User: What surface does this nanobody cover on its target, a DUF3906 family protein from Bacillota?

Model: It covers part of a strand, the loop that follows it and one face of a helix. All structures and outcomes here are model predictions, with no experimental test behind them.

User: The target sequence is: MRRIQFACLEQTIHFTMKEDIPHDEAQHYLRLEVEEYKNRMQAKRVKHRVLEEIEQPDGTILLKIKKQYNAYPCGTYLED

The starting nanobody, numbered sequentially along its chain, is: QVQLVESGGGLVQAGGSLRLSCAASGSSLRFKSMGWYRQAPGKQRELVAAISFSGRTKYADSVKGRFTISRDNAKNTVYLQMNSLKPGDTAVYYCNLRSVFSYDDDEYWGQGTQVTVSS

Co-folded model of the target and the binder:
Amino acid sequence: MRRIQFACLEQTIHFTMKEDIPHDEAQHYLRLEVEEYKNRMQAKRVKHRVLEEIEQPDGTILLKIKKQYNAYPCGTYLED
Amino acid sequence: QVQLVESGGGLVQAGGSLRLSCAASGSSLRFKSMGWYRQAPGKQRELVAAISFSGRTKYADSVKGRFTISRDNAKNTVYLQMNSLKPGDTAVYYCNLRSVFSYDDDEYWGQGTQVTVSS
Repeated sequence: MRRIQFACLEQTIHFTMKEDIPHDEAQHYLRLEVEEYKNRMQAKRVKHRVLEEIEQPDGTILLKIKKQYNAYPCGTYLED
Repeated sequence: QVQLVESGGGLVQAGGSLRLSCAASGSSLRFKSMGWYRQAPGKQRELVAAISFSGRTKYADSVKGRFTISRDNAKNTVYLQMNSLKPGDTAVYYCNLRSVFSYDDDEYWGQGTQVTVSS
């Protein structure tokens, strides 16, 4: 059986609300959730590197991130 | 693990009242939307009532004025107060929980509680 030796995900995550609320109110909650998302990765010891965090004019947030895929070692993928 | 446990169902006479509870474990209700759905035999599951993370409520037309959804975040519980019950309210009632954030696809359902309204 072959095993993956190293793996890493590169994702752009779009943080938006499922409910329709004013942009400034939504952006407040989304900022809190982006920080909590990062905190959960840290707490679960998921290796990661935030590449960009972009607040968009419509009140949503894009989080560009590299992170550990499943339990595979990242090797040099989190390094540049 | 997130679990939802419904309680408070049972047999009741028409015109009576019941209060359903849905206790969540493994997750707080912060930034969660909660709802009650029901399914009678031979029918599709339908929304009965929903409550947003901010407390806004929504009701099916068939239950407006008779049913009230509420949430107690400190007790991690959502309630459905059902008054003026009719035989047509007979169904299995399910609790539902979802994140308000679109990136989070997680959705949780309870196993359901039977409500039977006799004439």

For the first round, what does S99E in CDR3 do?

Model: It brings a large predicted loss. Binder Ser99 hydrogen-bonds through its backbone to target Lys18, whereas with glutamate the model finds no reliable binding arrangement. The longer, charged side chain may not fit here.

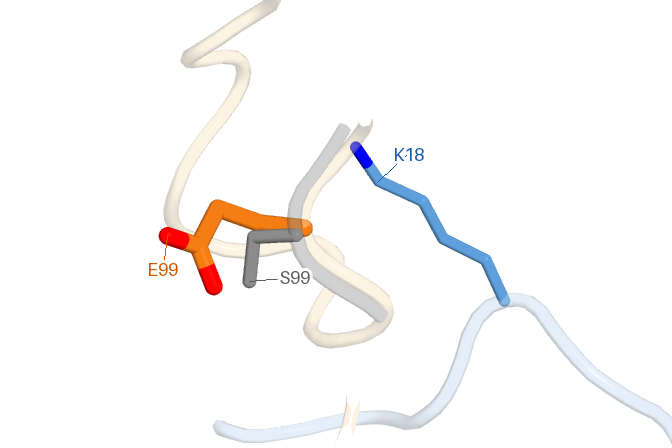
S99E beside target Lys18, with the old side chain in gray, the new one in orange and target residues in blue. In every panel, a dashed line is a polar contact in that particular model; the discussion ignores those that don't recur across predictions.

User: What about R98Y+Y103R, both in CDR3?

Model: Predicted binding is essentially unchanged, so the baseline stays. Binder Arg103 keeps the tyrosine's contacts with target Ile13, Phe15 and Tyr37 but loses its hydrogen bonds to Glu33 and Arg40. Binder Tyr98 rests against target Lys18, which the arginine only grazed, and hydrogen-bonds to Glu19, perhaps compensating.

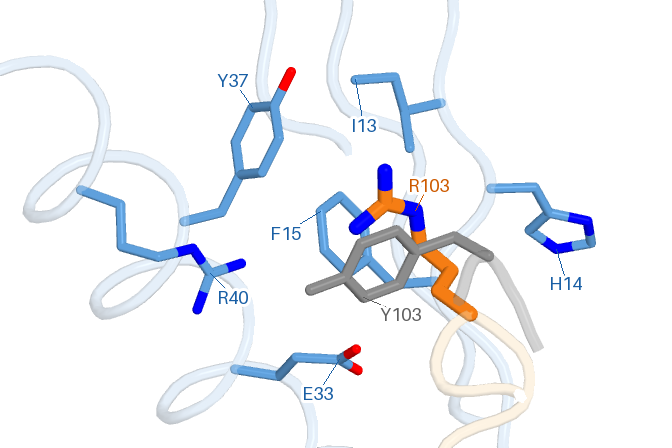
Y103R with target Ile13, His14, Phe15, Glu33, Tyr37 and Arg40.

User: And S28T in CDR1?

Model: The model sees no real difference. Neither serine nor threonine touches the target consistently from this position, and the mutation is not kept.

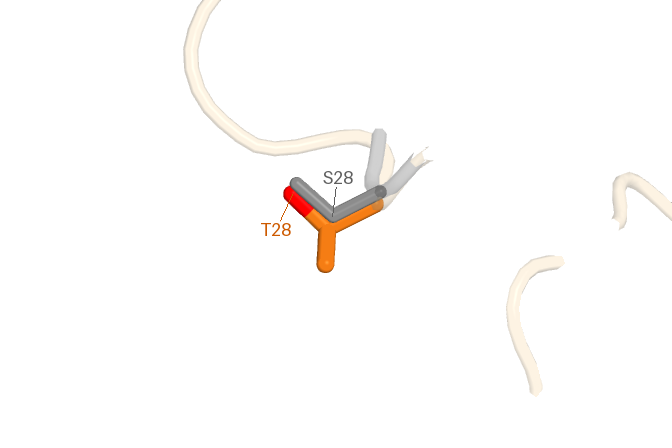
S28T, with no target residue near enough to draw.

User: What happens with V100A in CDR3?

Model: It is expected to enhance affinity and becomes the baseline. Alanine gives up valine's contact with target Met17 but retains the backbone-to-backbone hydrogen bond with Lys18. In CDR2, binder Ser52 and Ser54 gain hydrogen bonds to target Glu19, suggesting that a smaller side chain lets the loops settle more favorably.

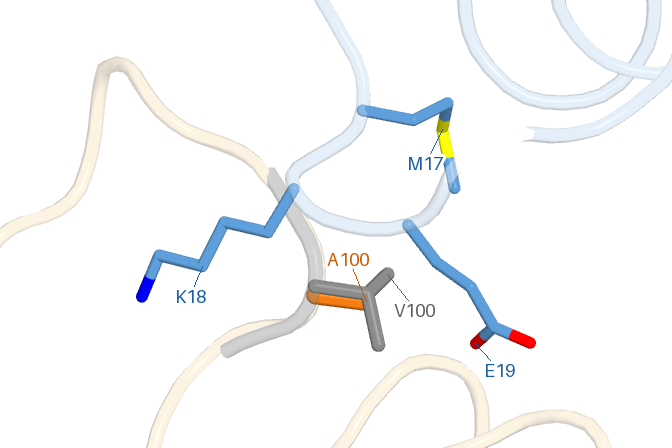
V100A with target Met17, Lys18 and Glu19.

User: How does S52H+S54P fare in CDR2?

Model: This design is more likely to bind, by the model, and both mutations join the baseline. The serines' hydrogen bonds give way to packing: binder His52 lies against target Glu19, and Pro54 against Ile21 and Tyr29. Proline's nonpolar ring plausibly suits those two side chains, though neither mutation can be credited separately.

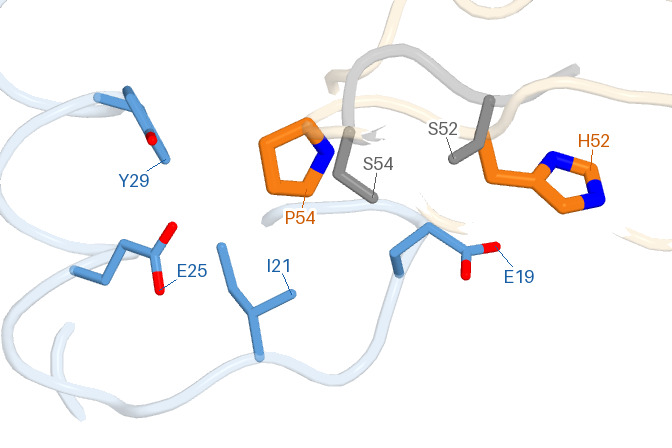
S52H+S54P with target Glu19, Ile21, Glu25 and Tyr29.

User: Next is R30H+F53H, spanning CDR1 and CDR2.

Model: Predicted affinity falls sharply. Binder Arg30 only brushed target Leu32, and His30 makes no lasting contact. Binder His53 still meets target Tyr29 but loses Met17, while binder Arg56 swaps its salt bridge from target Glu19 to Glu25. Histidine may be too polar to replace Phe53, although the pairing leaves the cause uncertain.

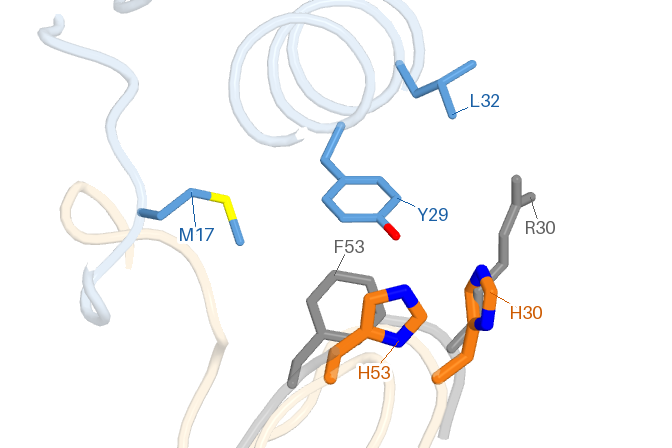
R30H+F53H with target Met17, Tyr29 and Leu32.

User: What does S99K do?

Model: It is expected to reduce affinity greatly. Binder Lys99 keeps the backbone bond to target Lys18 and adds a salt bridge with Glu33, but brings positive charge near Arg40. Binder Pro54 also leaves target Tyr29, and binder Arg56 loses its bridge to target Glu19. Since both charges do badly at position 99, size may matter more than sign.

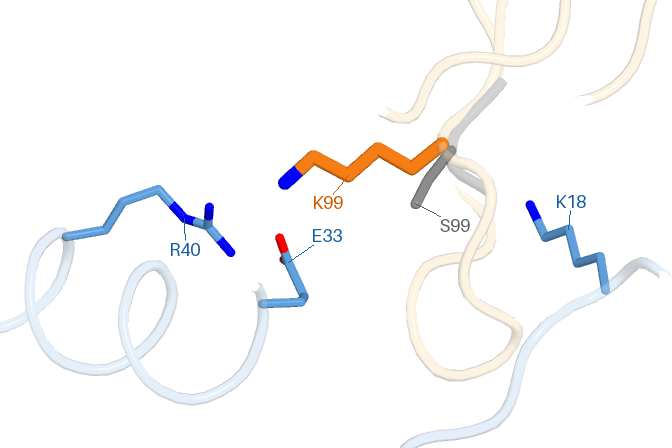
S99K with target Lys18, Glu33 and Arg40.

User: And P54L+A100V?

Model: That is a predicted loss. Binder Leu54 touches target Tyr29 but misses Ile21, which proline reached. Binder Val100 regains target Met17, yet the bridge from binder Arg56 to target Glu19 disappears. This agrees with the earlier preference for alanine, though leucine may contribute.

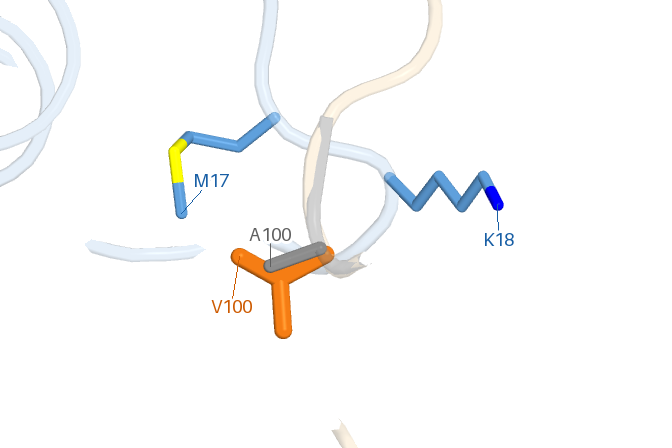
A100V with target Met17 and Lys18.

User: What comes of S99L+Y103D?

Model: The design is far less likely to bind, by the model, which cannot place it dependably. In the baseline, binder Ser99 bonds to target Lys18, and binder Tyr103 nestles among target Ile13, Phe15, Glu33 and Tyr37. Aspartate would put a short acid beside nonpolar groups and another acid, while leucine enlarges position 99. Either could be responsible.

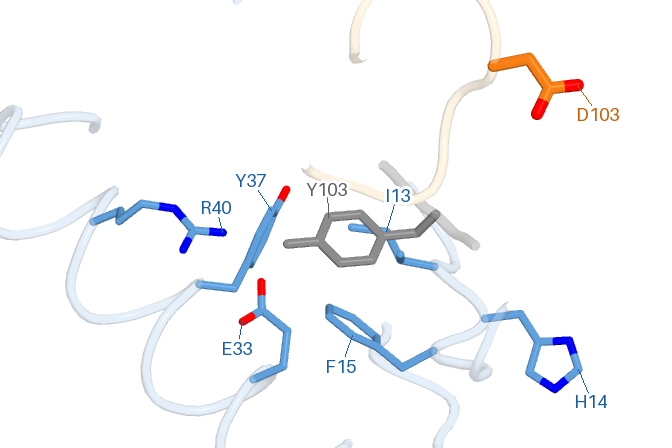
Y103D, overlaid on the baseline's pose, with target Ile13, His14, Phe15, Glu33, Tyr37 and Arg40.

User: How about F101L+D104E in CDR3?

Model: The predicted loss is large, and no convincing complex emerges. Binder Phe101 normally spans target Met17, Tyr29, Leu30 and Glu33, while the backbone of binder Asp104 bonds to target Lys18. Leucine may fill the ring's space poorly, but the longer acid at 104 cannot be ruled out.

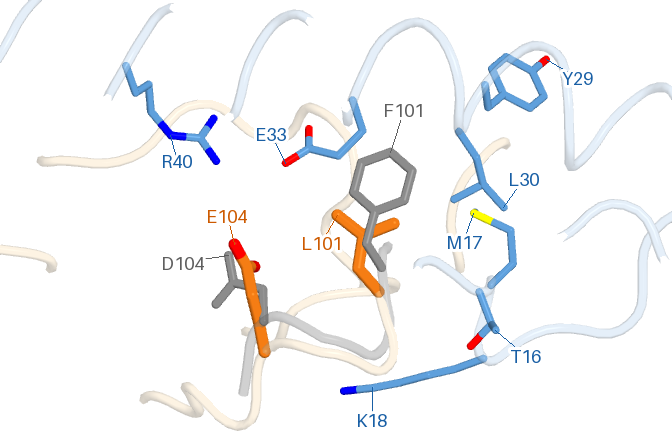
F101L+D104E with target Thr16, Met17, Lys18, Tyr29, Leu30, Glu33 and Arg40.

User: What of F53L+R56L in CDR2?

Model: Expected affinity holds about level, and the baseline stands. Binder Leu53 preserves the phenylalanine's contacts with target Met17 and Tyr29, so a nonpolar side chain seems sufficient there. Binder Leu56 merely skims target Asp20 and Ile21, and binder Lys58 takes over the salt bridge to target Glu19.

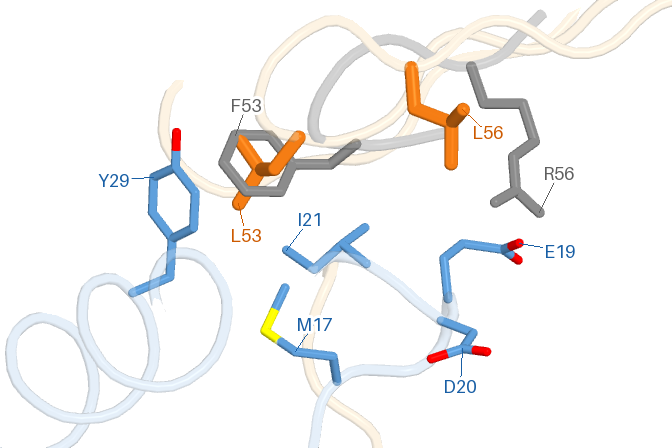
F53L+R56L with target Met17, Glu19, Asp20, Ile21 and Tyr29.

User: And F31I+Y103L, in CDR1 and CDR3?

Model: A steep drop in affinity is predicted. Binder Ile31 keeps target Tyr29 but loses Leu32. Binder Leu103 keeps target Ile13 and Phe15 but loses Tyr37 and the hydrogen bonds to Glu33 and Arg40. Both replacements cover less surface than the rings did, and their effects cannot be separated.

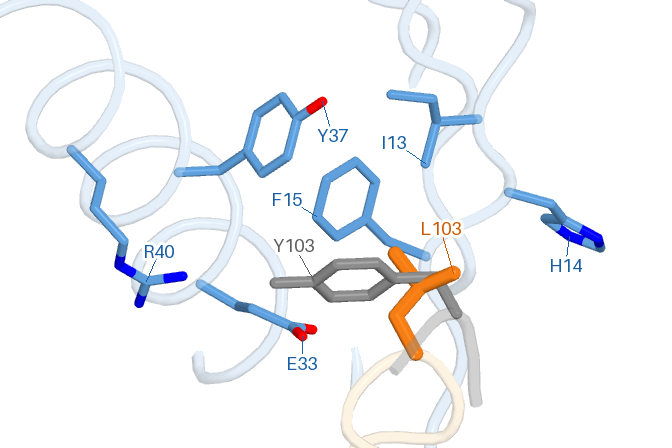
Y103L with target Ile13, His14, Phe15, Glu33, Tyr37 and Arg40.

User: What does G55R+S102T do, in CDR2 and CDR3?

Model: It gives a predicted gain, and the baseline takes both mutations. Where glycine had no regular contact, binder Arg55 forms a salt bridge with target Glu25. Binder Thr102 keeps serine's bonds to target Thr16, trades a bond to the Met17 backbone for one to the Thr16 backbone, and adds packing against Lys18. Charge pairing, the extra methyl group or both may help.

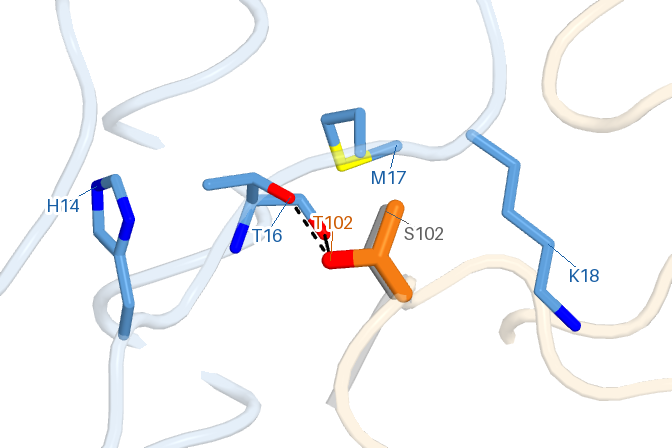
S102T with target His14, Thr16, Met17 and Lys18.

User: Then H52T+A100V?

Model: It is less likely to bind, by the model. Binder Thr52 adds a hydrogen bond to target Glu19, and Val100 again touches target Met17. However, binder Arg55 and Arg56 lose their salt bridges, and Pro54 slips off target Ile21. Local gains appear to come at the expense of the wider CDR2 fit.

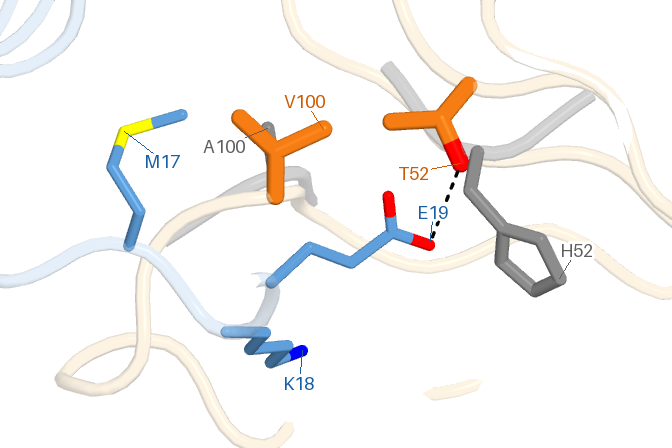
H52T+A100V with target Met17, Lys18 and Glu19.

User: What happens with R98F+S99D?

Model: Affinity is expected to fall heavily, with no trustworthy pose to inspect. Phenylalanine removes the positive charge that binder Arg98 holds near target Lys18, which could in principle help. But Ser99, with its backbone bond to that lysine, is replaced too, and earlier results make this the likelier cause.

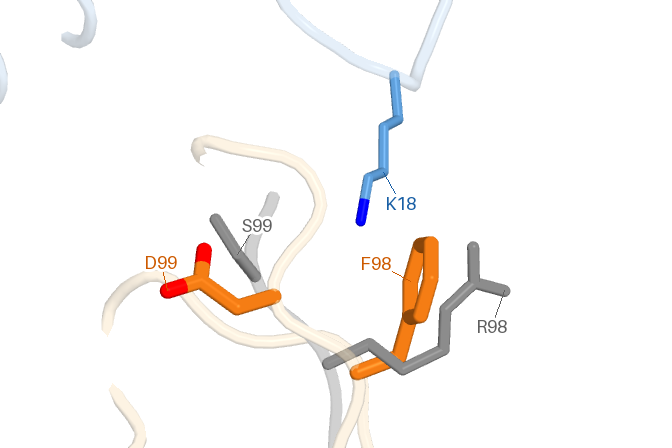
R98F+S99D, overlaid on the baseline's pose, with target Lys18.

User: And Y103I+D104Y?

Model: The prediction is roughly neutral, so neither is adopted. Of the tyrosine's contacts, binder Ile103 retains only target Phe15. Binder Tyr104, however, keeps the backbone bond to target Lys18 and picks up hydrogen bonds to Glu33 and Arg40. The new tyrosine seems to inherit the old one's polar role.

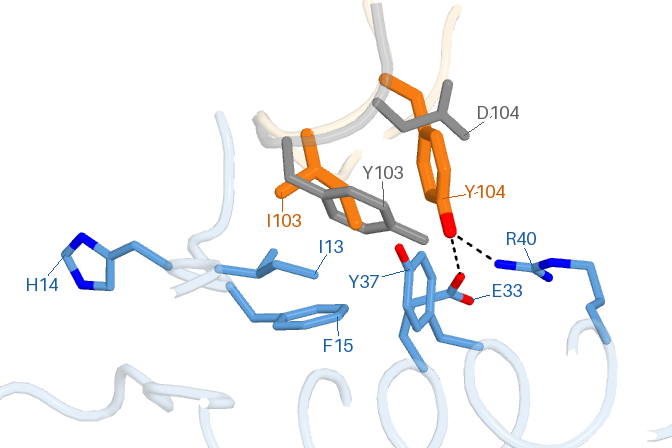
Y103I+D104Y with target Ile13, His14, Phe15, Glu33, Tyr37 and Arg40.

User: How does A100S compare?

Model: It is expected to reduce affinity. The backbone bond to target Lys18 survives, but binder Pro54 and Phe101 both lose target Tyr29, and binder Arg55 parts from target Glu25. The local contacts do not show why one added hydroxyl has this effect.

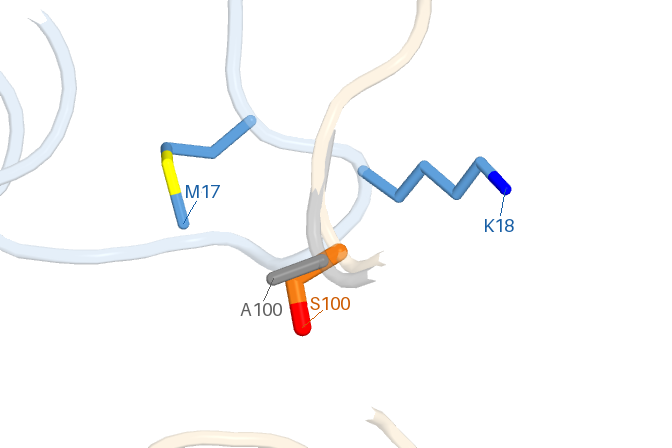
A100S with target Met17 and Lys18.

User: What about P54L+Y103N?

Model: The model makes binding much less likely. Binder Leu54 contacts target Glu25 as well as Ile21 and Tyr29, but the salt bridges from binder Arg55 and Arg56 vanish. Binder Asn103 keeps target Phe15 and a hydrogen bond to Glu33, losing Ile13, Tyr37 and Arg40. Asparagine is probably too short to span this patch, though leucine may share the blame.

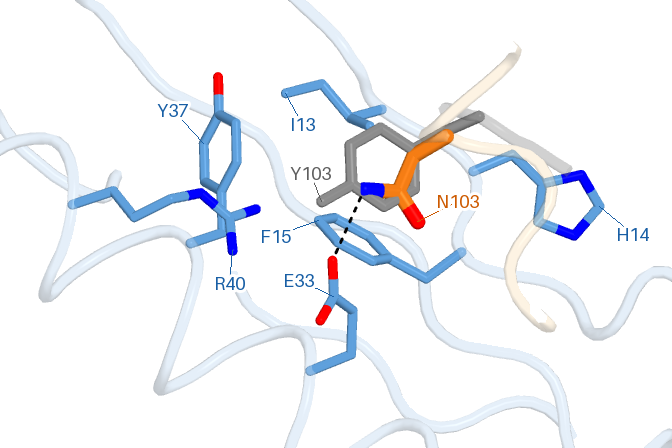
Y103N with target Ile13, His14, Phe15, Glu33, Tyr37 and Arg40.

User: Which design comes out best?

Model: The one carrying S52H+S54P+G55R+V100A+S102T, which is far more likely to bind than the start, by the model, and has a confidently predicted interface.

Its sequence is: QVQLVESGGGLVQAGGSLRLSCAASGSSLRFKSMGWYRQAPGKQRELVAAIHFPRRTKYADSVKGRFTISRDNAKNTVYLQMNSLKPGDTAVYYCNLRSAFTYDDDEYWGQGTQVTVSS

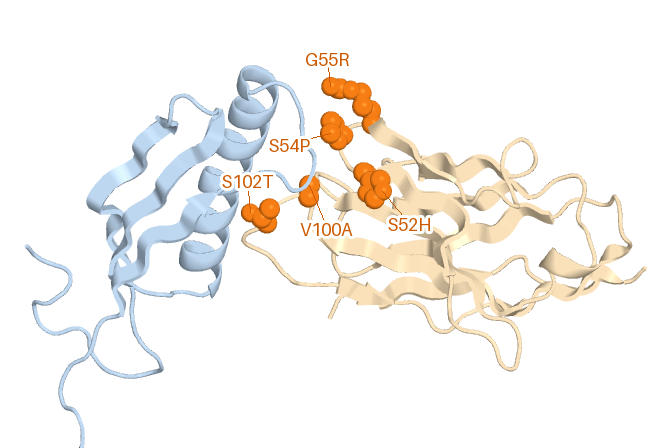
The final complex, with the target in pale blue, the binder in pale orange and side chains that differ from the start as orange spheres.

User: So what does this target want from a binder?

Model: The predictions favor a CDR3 that forms backbone hydrogen bonds with target Thr16 and Lys18, with serine at binder position 99, alanine at 100 and a small hydroxyl-bearing residue at 102. Binder Phe101 covers target Met17, Tyr29 and Leu30. Binder Tyr103 combines packing against target Ile13, Phe15 and Tyr37 with hydrogen bonds to Glu33 and Arg40, while binder Phe31 covers target Tyr29 and Leu32.

In CDR2, they favor His52 and Pro54 together, phenylalanine or leucine at 53, and positive side chains within reach of target Glu19 and Glu25. Several of these preferences rest on paired mutations.

They argue against larger or charged residues at 99, valine or serine at 100, and giving up the aromatic rings at 31, 101 or 103 without compensating contacts. A new local contact is worth little in these models if the rest of the interface loosens.